# Designing a minibinder against spermidine acetyltransferase

The target is spermidine acetyltransferase from Paenibacillus, or possibly one domain of it.

Target sequence: MHPLFLCENTFEEDGIVKVSLKPITKENWYECTKLKVRPDQQEVFSAPVVYWIAESKFLTDFELRAVYKEGDAVGFIVFCNRADENGNHWIPALMIDEKHQGGGYGRAAMEQLIELLCDMNATRLMIGHRPQNEAAGGLYESLRFKKVSEEPVDGEIIRLLEIS

Starting binder, 65 residues: MKKTFKVDPDDEESVEEFFDELEEESGYGDGLKEIYEEAGDEKDLILQAIKYILADYLDFELEFI

Folding the sequences together gives this model.
């Protein structure tokens, strides 16, 4: 699984941005399928929401959440609800819609996700990003995700957050 | 009853007709078509994903011919 993800340039945040994570439902799935990254981010990676919705039917350990700012869907998250063989809960995908970039939603979404995974008794959270995606790298580092090696794995920098 | 659509994934005219029919039936055709058209080499995968989404959320059946 390649957790290829584009986080946007929202690392200049107010510090008090609140979002909620909601499941994908019969009422919101279509709105969620319209979420997409900026066109210049699609060349790095951009699996559309429809792909993740369909794949989650076969990978039942993958859970999906829409990121909401009040009544507006502004992003999308995929995470694993079970640890892998090494005790890691992976976060395969996080994206913020191009029309809502710059509002601090990437950080707010990650903070909510970390809390959710802690409530599920996760102790090791893993995420990957392309080396050239410096915005994502900076965000994860600011949330205390640390590189697990100096060299990329399959073209990605893998980062770990330990919760003890 | 369940609404059924048919599409030949290898026939661009058949795919266009499917999305037009889906738009008329549901209002979702135009948006999903845009995603399909942007899929590049993964168009077949995206069409299969759409099939599962239509079944799960709309009780629509999409048959590949």
């Amino acid at each position: 699984m390649h957790p290829l993800f584009l986080c946007e340039n929202t690392f200049e945040e107010d510090g008090i941005v609140k979002v909620s994570l909601k499941p994908i439902t019969k009422e919101n799935w279509y709105e969620c399928t319209k979420l997409k990254v900026r066109p210049d981010q699609q060349e790095v990676f951009s699996a559309p929401v429809v792909y993740w919705i369909a794949e989650s039917k076969f990978l039942t350990d993958f859970e999906l959440r829409a990121v909401y700012k009040e009544g507006d869907a502004v992003g999308f998250i995929v995470f694993c609800n079970r640890a892998d063989e090494n005790g890691n809960h992976w976060i395969p995908a996080l994206m913020i819609d191009e029309k809502h970039q710059g509002g601090g939603y990437g950080r707010a979404a990650m903070e909510q996700l970390i809390e959710l995974l802690c409530d599920m008794n996760a102790t090791r959270l893993m995420i990957g990003h392309r080396p050239q995606n410096e915005a994502a790298g900076g965000l994860y580092e600011s949330l205390r995700f640390k590189k697990v090696s100096e060299e990329p794995v399959d073209g990605e920098i893998i980062r770990l957050l330990e919760i003890s | 009853m369940k609404k059924t659509f048919k599409v030949d994934p290898d026939d661009e005219e058949s795919v266009e007709e499917f999305f037009d029919e889906l738009e008329e039936e549901s209002g979702y055709g135009d948006g999903l078509k845009e995603i399909y058209e942007e899929a590049g080499d993964e168009k077949d995968l995206i069409l299969q994903a759409i099939k599962y989404i239509l079944a799960d959320y709309l009780d629509f059946e999409l048959e590949f011919i």

The site comprises the target's helical residues W29, Y30, T33, V50, Y51, I53, A54, E55, K57 and F58, and loop residues I24, T25, K26, K36 and P48. All structures and binding changes here are computed, not measured. Mutations are in the binder, and each variant is compared with the parent, the best design so far.

## 1. What does E38D/L58W do?

It is predicted to destabilize the complex. In helix 2, the shorter aspartate loses E38's salt bridge to target K36. In helix 3, the bulkier tryptophan loses L58's packing against target W29. Either loss could matter, and the parent stays.

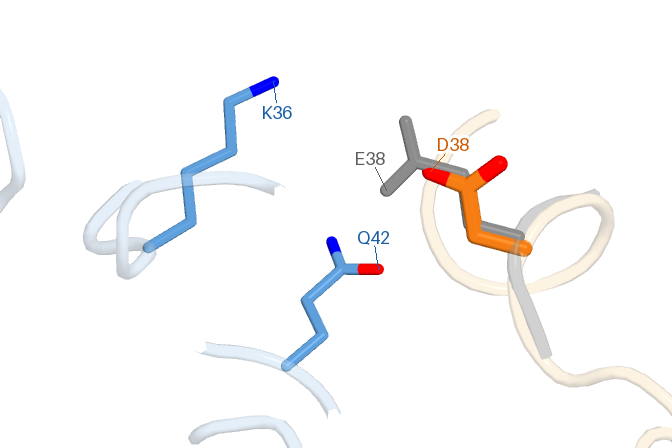
E38D near target K36 and Q42, with the old side chain gray, the new orange and target residues blue. Dashes in these pictures mark polar contacts in a single prediction; the discussion ignores those that don't recur across predictions.

## 2. How does E38K/I46E fare?

Predicted affinity falls sharply, and the model cannot place the binder reliably. K38 may repel target K36, while E46 brings charge to where helix 3 meets nonpolar target P48 and V50. Neither mutation is kept.

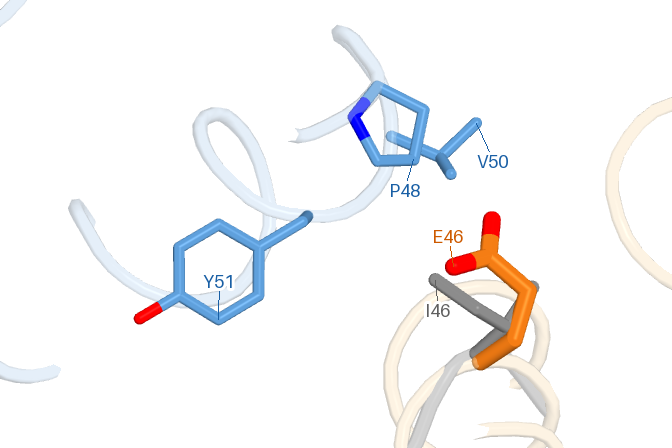
I46E overlaid on the parent's pose, with target P48, V50 and Y51.

## 3. What about Y28I/A49I?

This variant is far less likely to bind, by the model, and is dropped. Its placement is uncertain. In the parent, helix 2's Y28 rests against target W29 and Y30, while helix 3's A49 grazes target V50, Y51 and A54. Isoleucine might crowd position 49, but the effects cannot be separated.

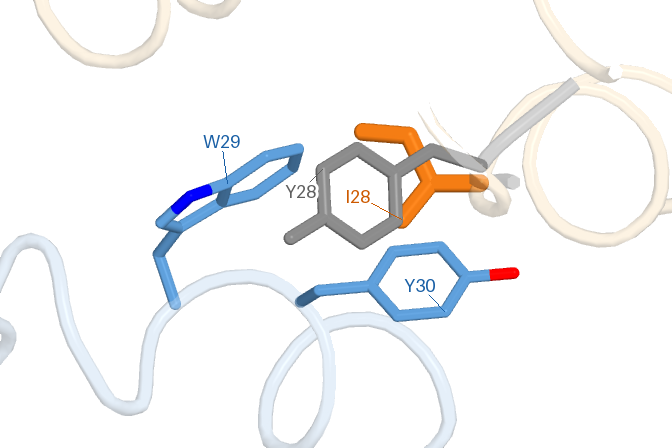
Y28I overlaid on the parent's pose, with target W29 and Y30.

## 4. What happens with Y28V?

It is expected to be a much stronger binder and becomes the parent. Valine still contacts target W29 and Y30, and binder L32 now reaches W29 too. Removing the large ring may let helix 2 settle closer.

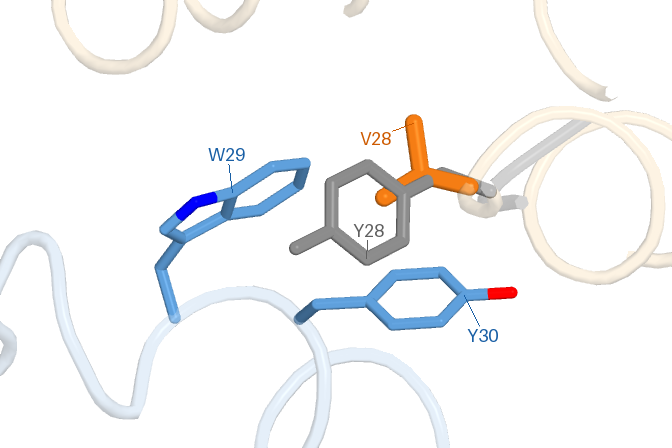
Y28V beside target W29 and Y30.

## 5. Does E42R make a difference?

Predicted affinity is essentially unchanged, so the parent stays. This loop residue trades packing against target F45 for a hydrogen bond to the backbone of target S46, apparently an even exchange.

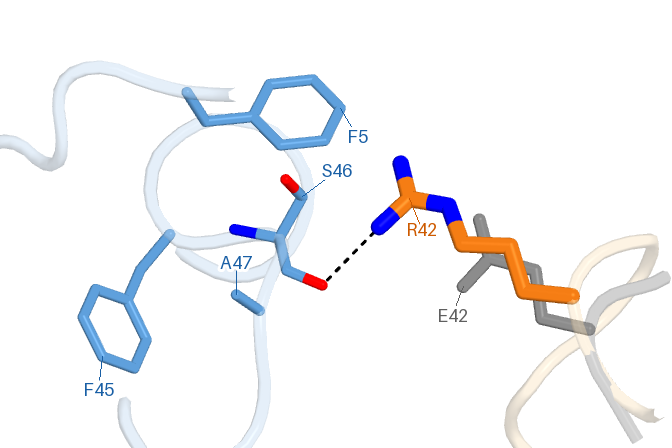
E42R with target F5, F45, S46 and A47.

## 6. What follows from I50D?

The variant is far inferior by the score, has no dependable pose and is discarded. Binder I50 makes no lasting target contact, so contacts do not explain this. Aspartate may disrupt helix 3 or the binder's core.

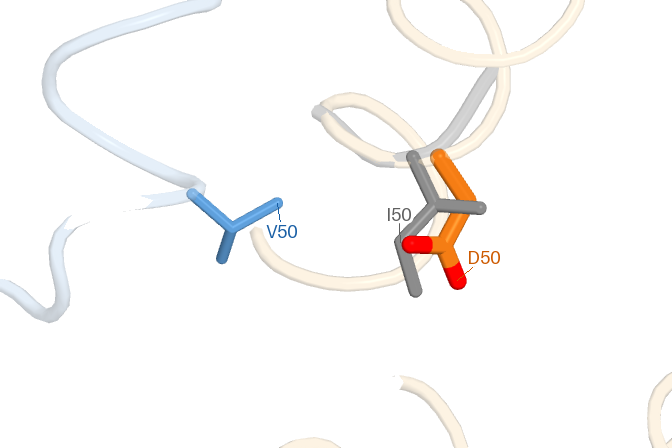
I50D overlaid on the parent's pose, with target V50.

## 7. How does I35L compare?

Predicted affinity drops steeply, so isoleucine stays. From helix 2, I35 touches target T33, P48 and V50, whereas leucine reaches only V50. Binder I46 also loses target P48. The two side chains are isomers, so branching near the backbone seems important.

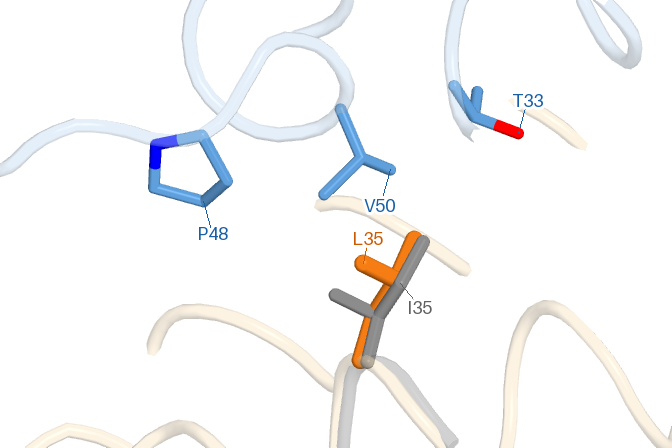
I35L with target T33, P48 and V50.

## 8. What does G31E/Y57F bring?

The pair is predicted to destabilize the complex greatly and is dropped. In helix 2, E31 keeps glycine's backbone hydrogen bond to target Y30, adding packing on target Y30 and K34 and a salt bridge to target K36. In helix 3, F57 retains tyrosine's contacts with target T25, K26, W29 and I53. However, binder L32 loses target W29. That loss or the missing hydroxyl may outweigh the gains.

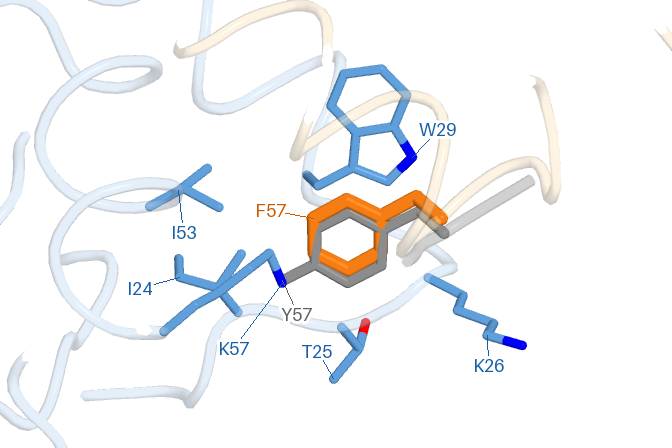
Y57F with target I24, T25, K26, W29, I53 and K57.

## 9. And E34Q/I35K?

By the model, binding becomes much less likely, and no clear pose emerges. Glutamine cannot form E34's salt bridge to target K36, and lysine puts charge on helix 2's largely nonpolar contact with target T33, P48 and V50. The parent stands.

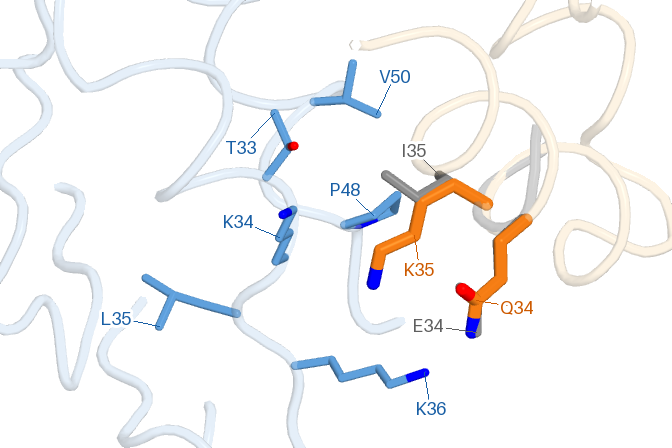
E34Q/I35K overlaid on the parent's pose, with target T33, K34, L35, K36, P48 and V50.

## 10. What is the effect of L32K?

A far weaker binder is expected, with no reliable placement. L32 lies against target W29, where a charged side chain would probably be costly to bury. Leucine stays.

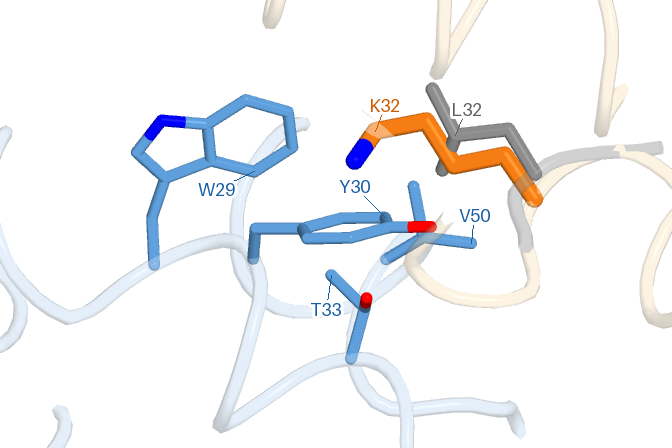
L32K overlaid on the parent's pose, with target W29, Y30, T33 and V50.

## 11. How does L45K/Y52L perform?

Predicted affinity rises, and this becomes the parent. Both helix 3 positions keep their partners: target Y51 for K45, and target A54 and F58 for L52. Binder I53 gains target A54, while binder I35 and I46 lose target P48. This variant alone cannot apportion the credit.

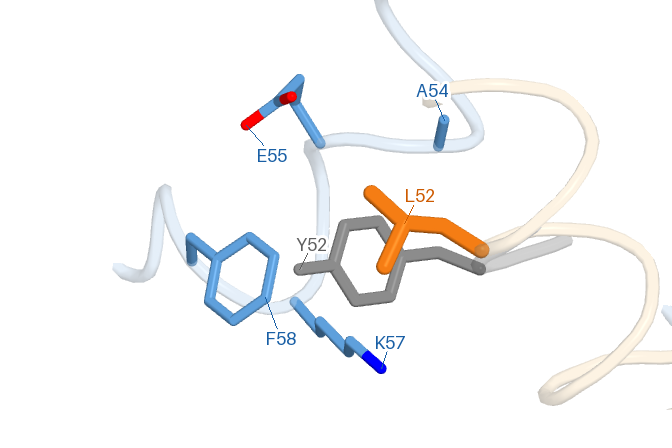
Y52L with target A54, E55, K57 and F58.

## 12. What if L52Y restores the tyrosine?

The score is about level, so L52 stays. Tyrosine adds target E55 and K57 to leucine's contacts with A54 and F58, without evident benefit. This points to L45K as the source of the previous gain.

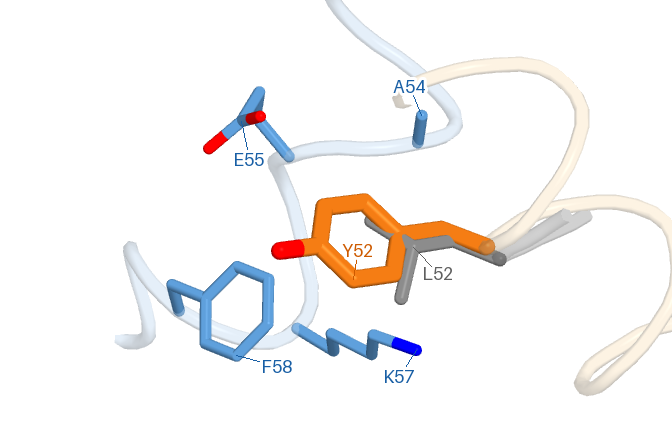
L52Y with target A54, E55, K57 and F58.

## 13. What does L32Y do?

It is predicted to destabilize the complex severely, leaving the pose unresolved. The space leucine fills beside target W29 may be too tight for a ring. The parent is retained.

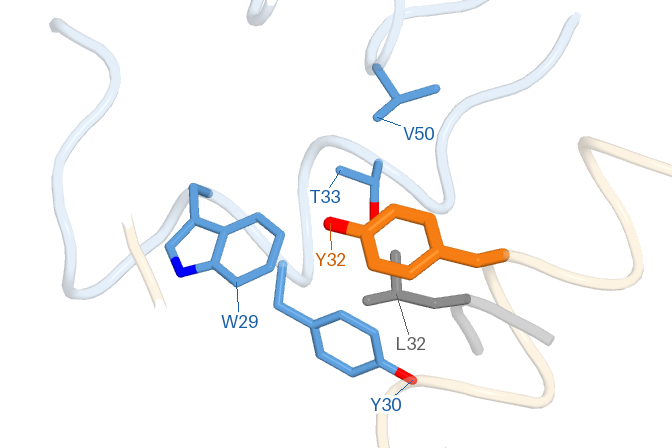
L32Y overlaid on the parent's pose, with target W29, Y30, T33 and V50.

## 14. How does L52Q/Y57W fare?

Predicted affinity falls a long way, and neither mutation is kept. Polar Q52 holds target A54 but loses F58. The larger W57 holds target T25, K26 and W29 but loses I53. Either gap in hydrophobic packing could contribute.

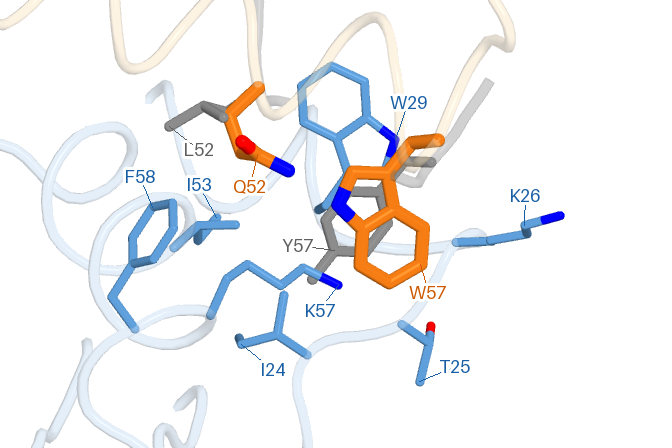
L52Q/Y57W with target I24, T25, K26, W29, I53, K57 and F58.

## 15. What happens with Y57T?

The variant is expected to bind much more weakly and is set aside. Threonine touches and hydrogen-bonds to target W29, but seems too short to reach target T25, K26 and I53. Elsewhere, binder contacts shift from target Y51 and A54 toward P48 and V50.

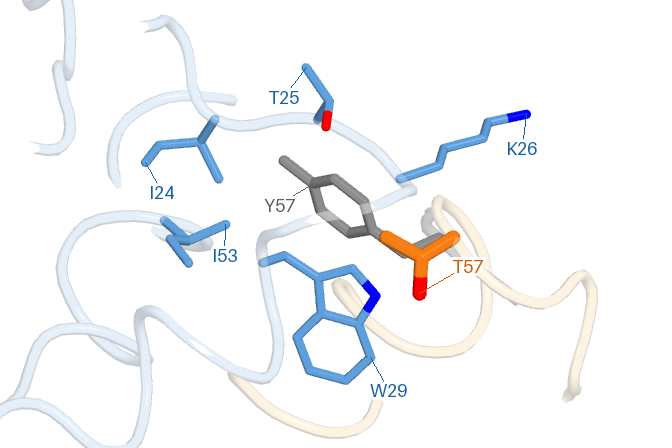
Y57T with target I24, T25, K26, W29 and I53.

## 16. What about Y57D?

This is far inferior by the score, so tyrosine stays. Aspartate forms a salt bridge with target K57 but retains only W29 of tyrosine's partners, and binder K45 loses target Y51. One charge pair apparently cannot replace the ring's broad packing.

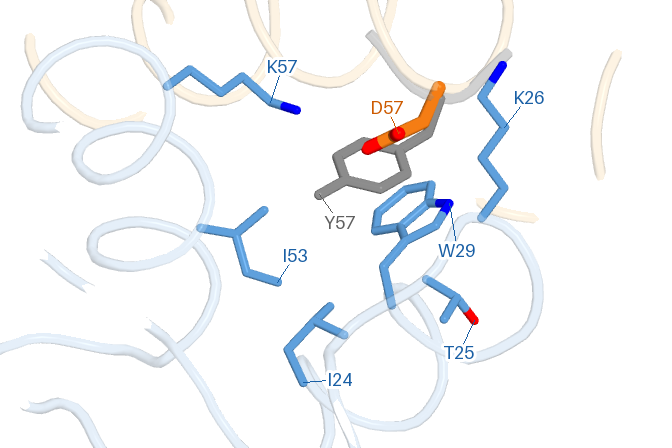
Y57D with target I24, T25, K26, W29, I53 and K57.

## 17. What comes of L32V/L52M?

The model rates binding far less likely, and the parent stands. The shorter V32 loses target W29 and only brushes Y30. M52 keeps target F58 but exchanges A54 for K57. Binder I35 and I53 also lose target T33 and A54, respectively. Neither mutation can be blamed alone.

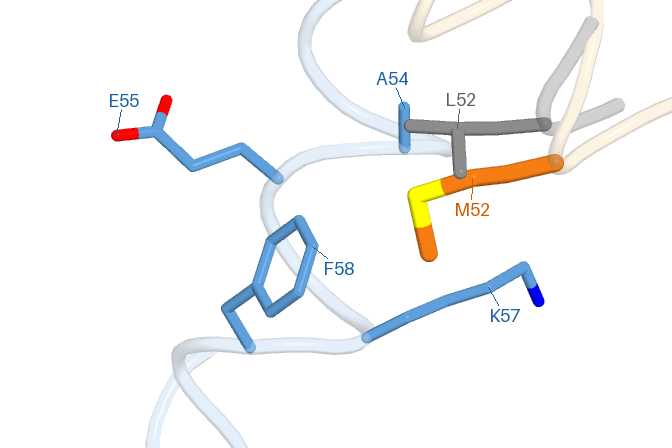
L52M with target A54, E55, K57 and F58.

## 18. What if K45L restores the leucine?

Predicted affinity falls, so K45 stays. Both residues contact target Y51, but with leucine, binder I53 loses target A54 while binder I35 regains target P48. Lysine may seat helix 3 better, its long chain lying along the ring with its charge exposed.

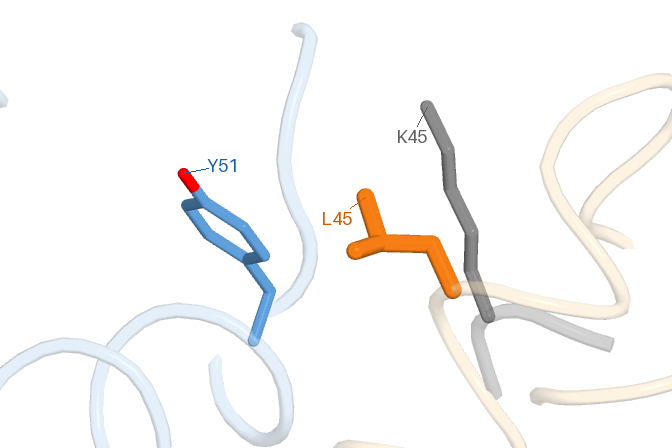
K45L beside target Y51.

## What does this target want?

The best design overall is Y28V/L45K/Y52L, expected to be a far stronger binder than the start, with a confidently modelled interface.

Final sequence: MKKTFKVDPDDEESVEEFFDELEEESGVGDGLKEIYEEAGDEKDKILQAIKLILADYLDFELEFI

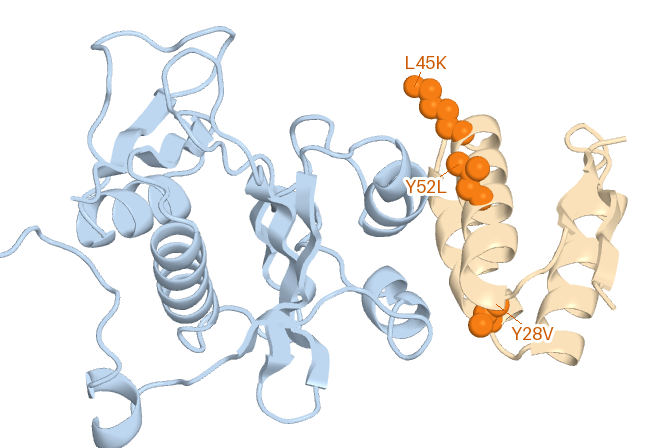
The final complex, with the target pale blue, the binder pale orange and mutated side chains as orange spheres.

The predictions favor closely fitted hydrophobic packing around target W29, supplied by binder V28, L32, I53, Y57 and L58. They prefer valine to tyrosine at binder position 28, leucine at 32, and tyrosine at 57, which spans target T25, K26, W29 and I53. They also favor isoleucine at 35 against target T33 and V50, and lysine at 45 against target Y51. Position 52 accepts leucine or tyrosine against target A54 and F58.

The best design retains binder G31's backbone hydrogen bond to target Y30, and salt bridges from binder E34 and E38 to target K36 and from binder D56 to target K57. Their individual contributions remain untested.

The predictions argue against charge at binder positions 32, 50 and 57, a ring at 32, small side chains at 57, and even leucine at 35. Extra polar contacts do not appear to compensate for lost packing.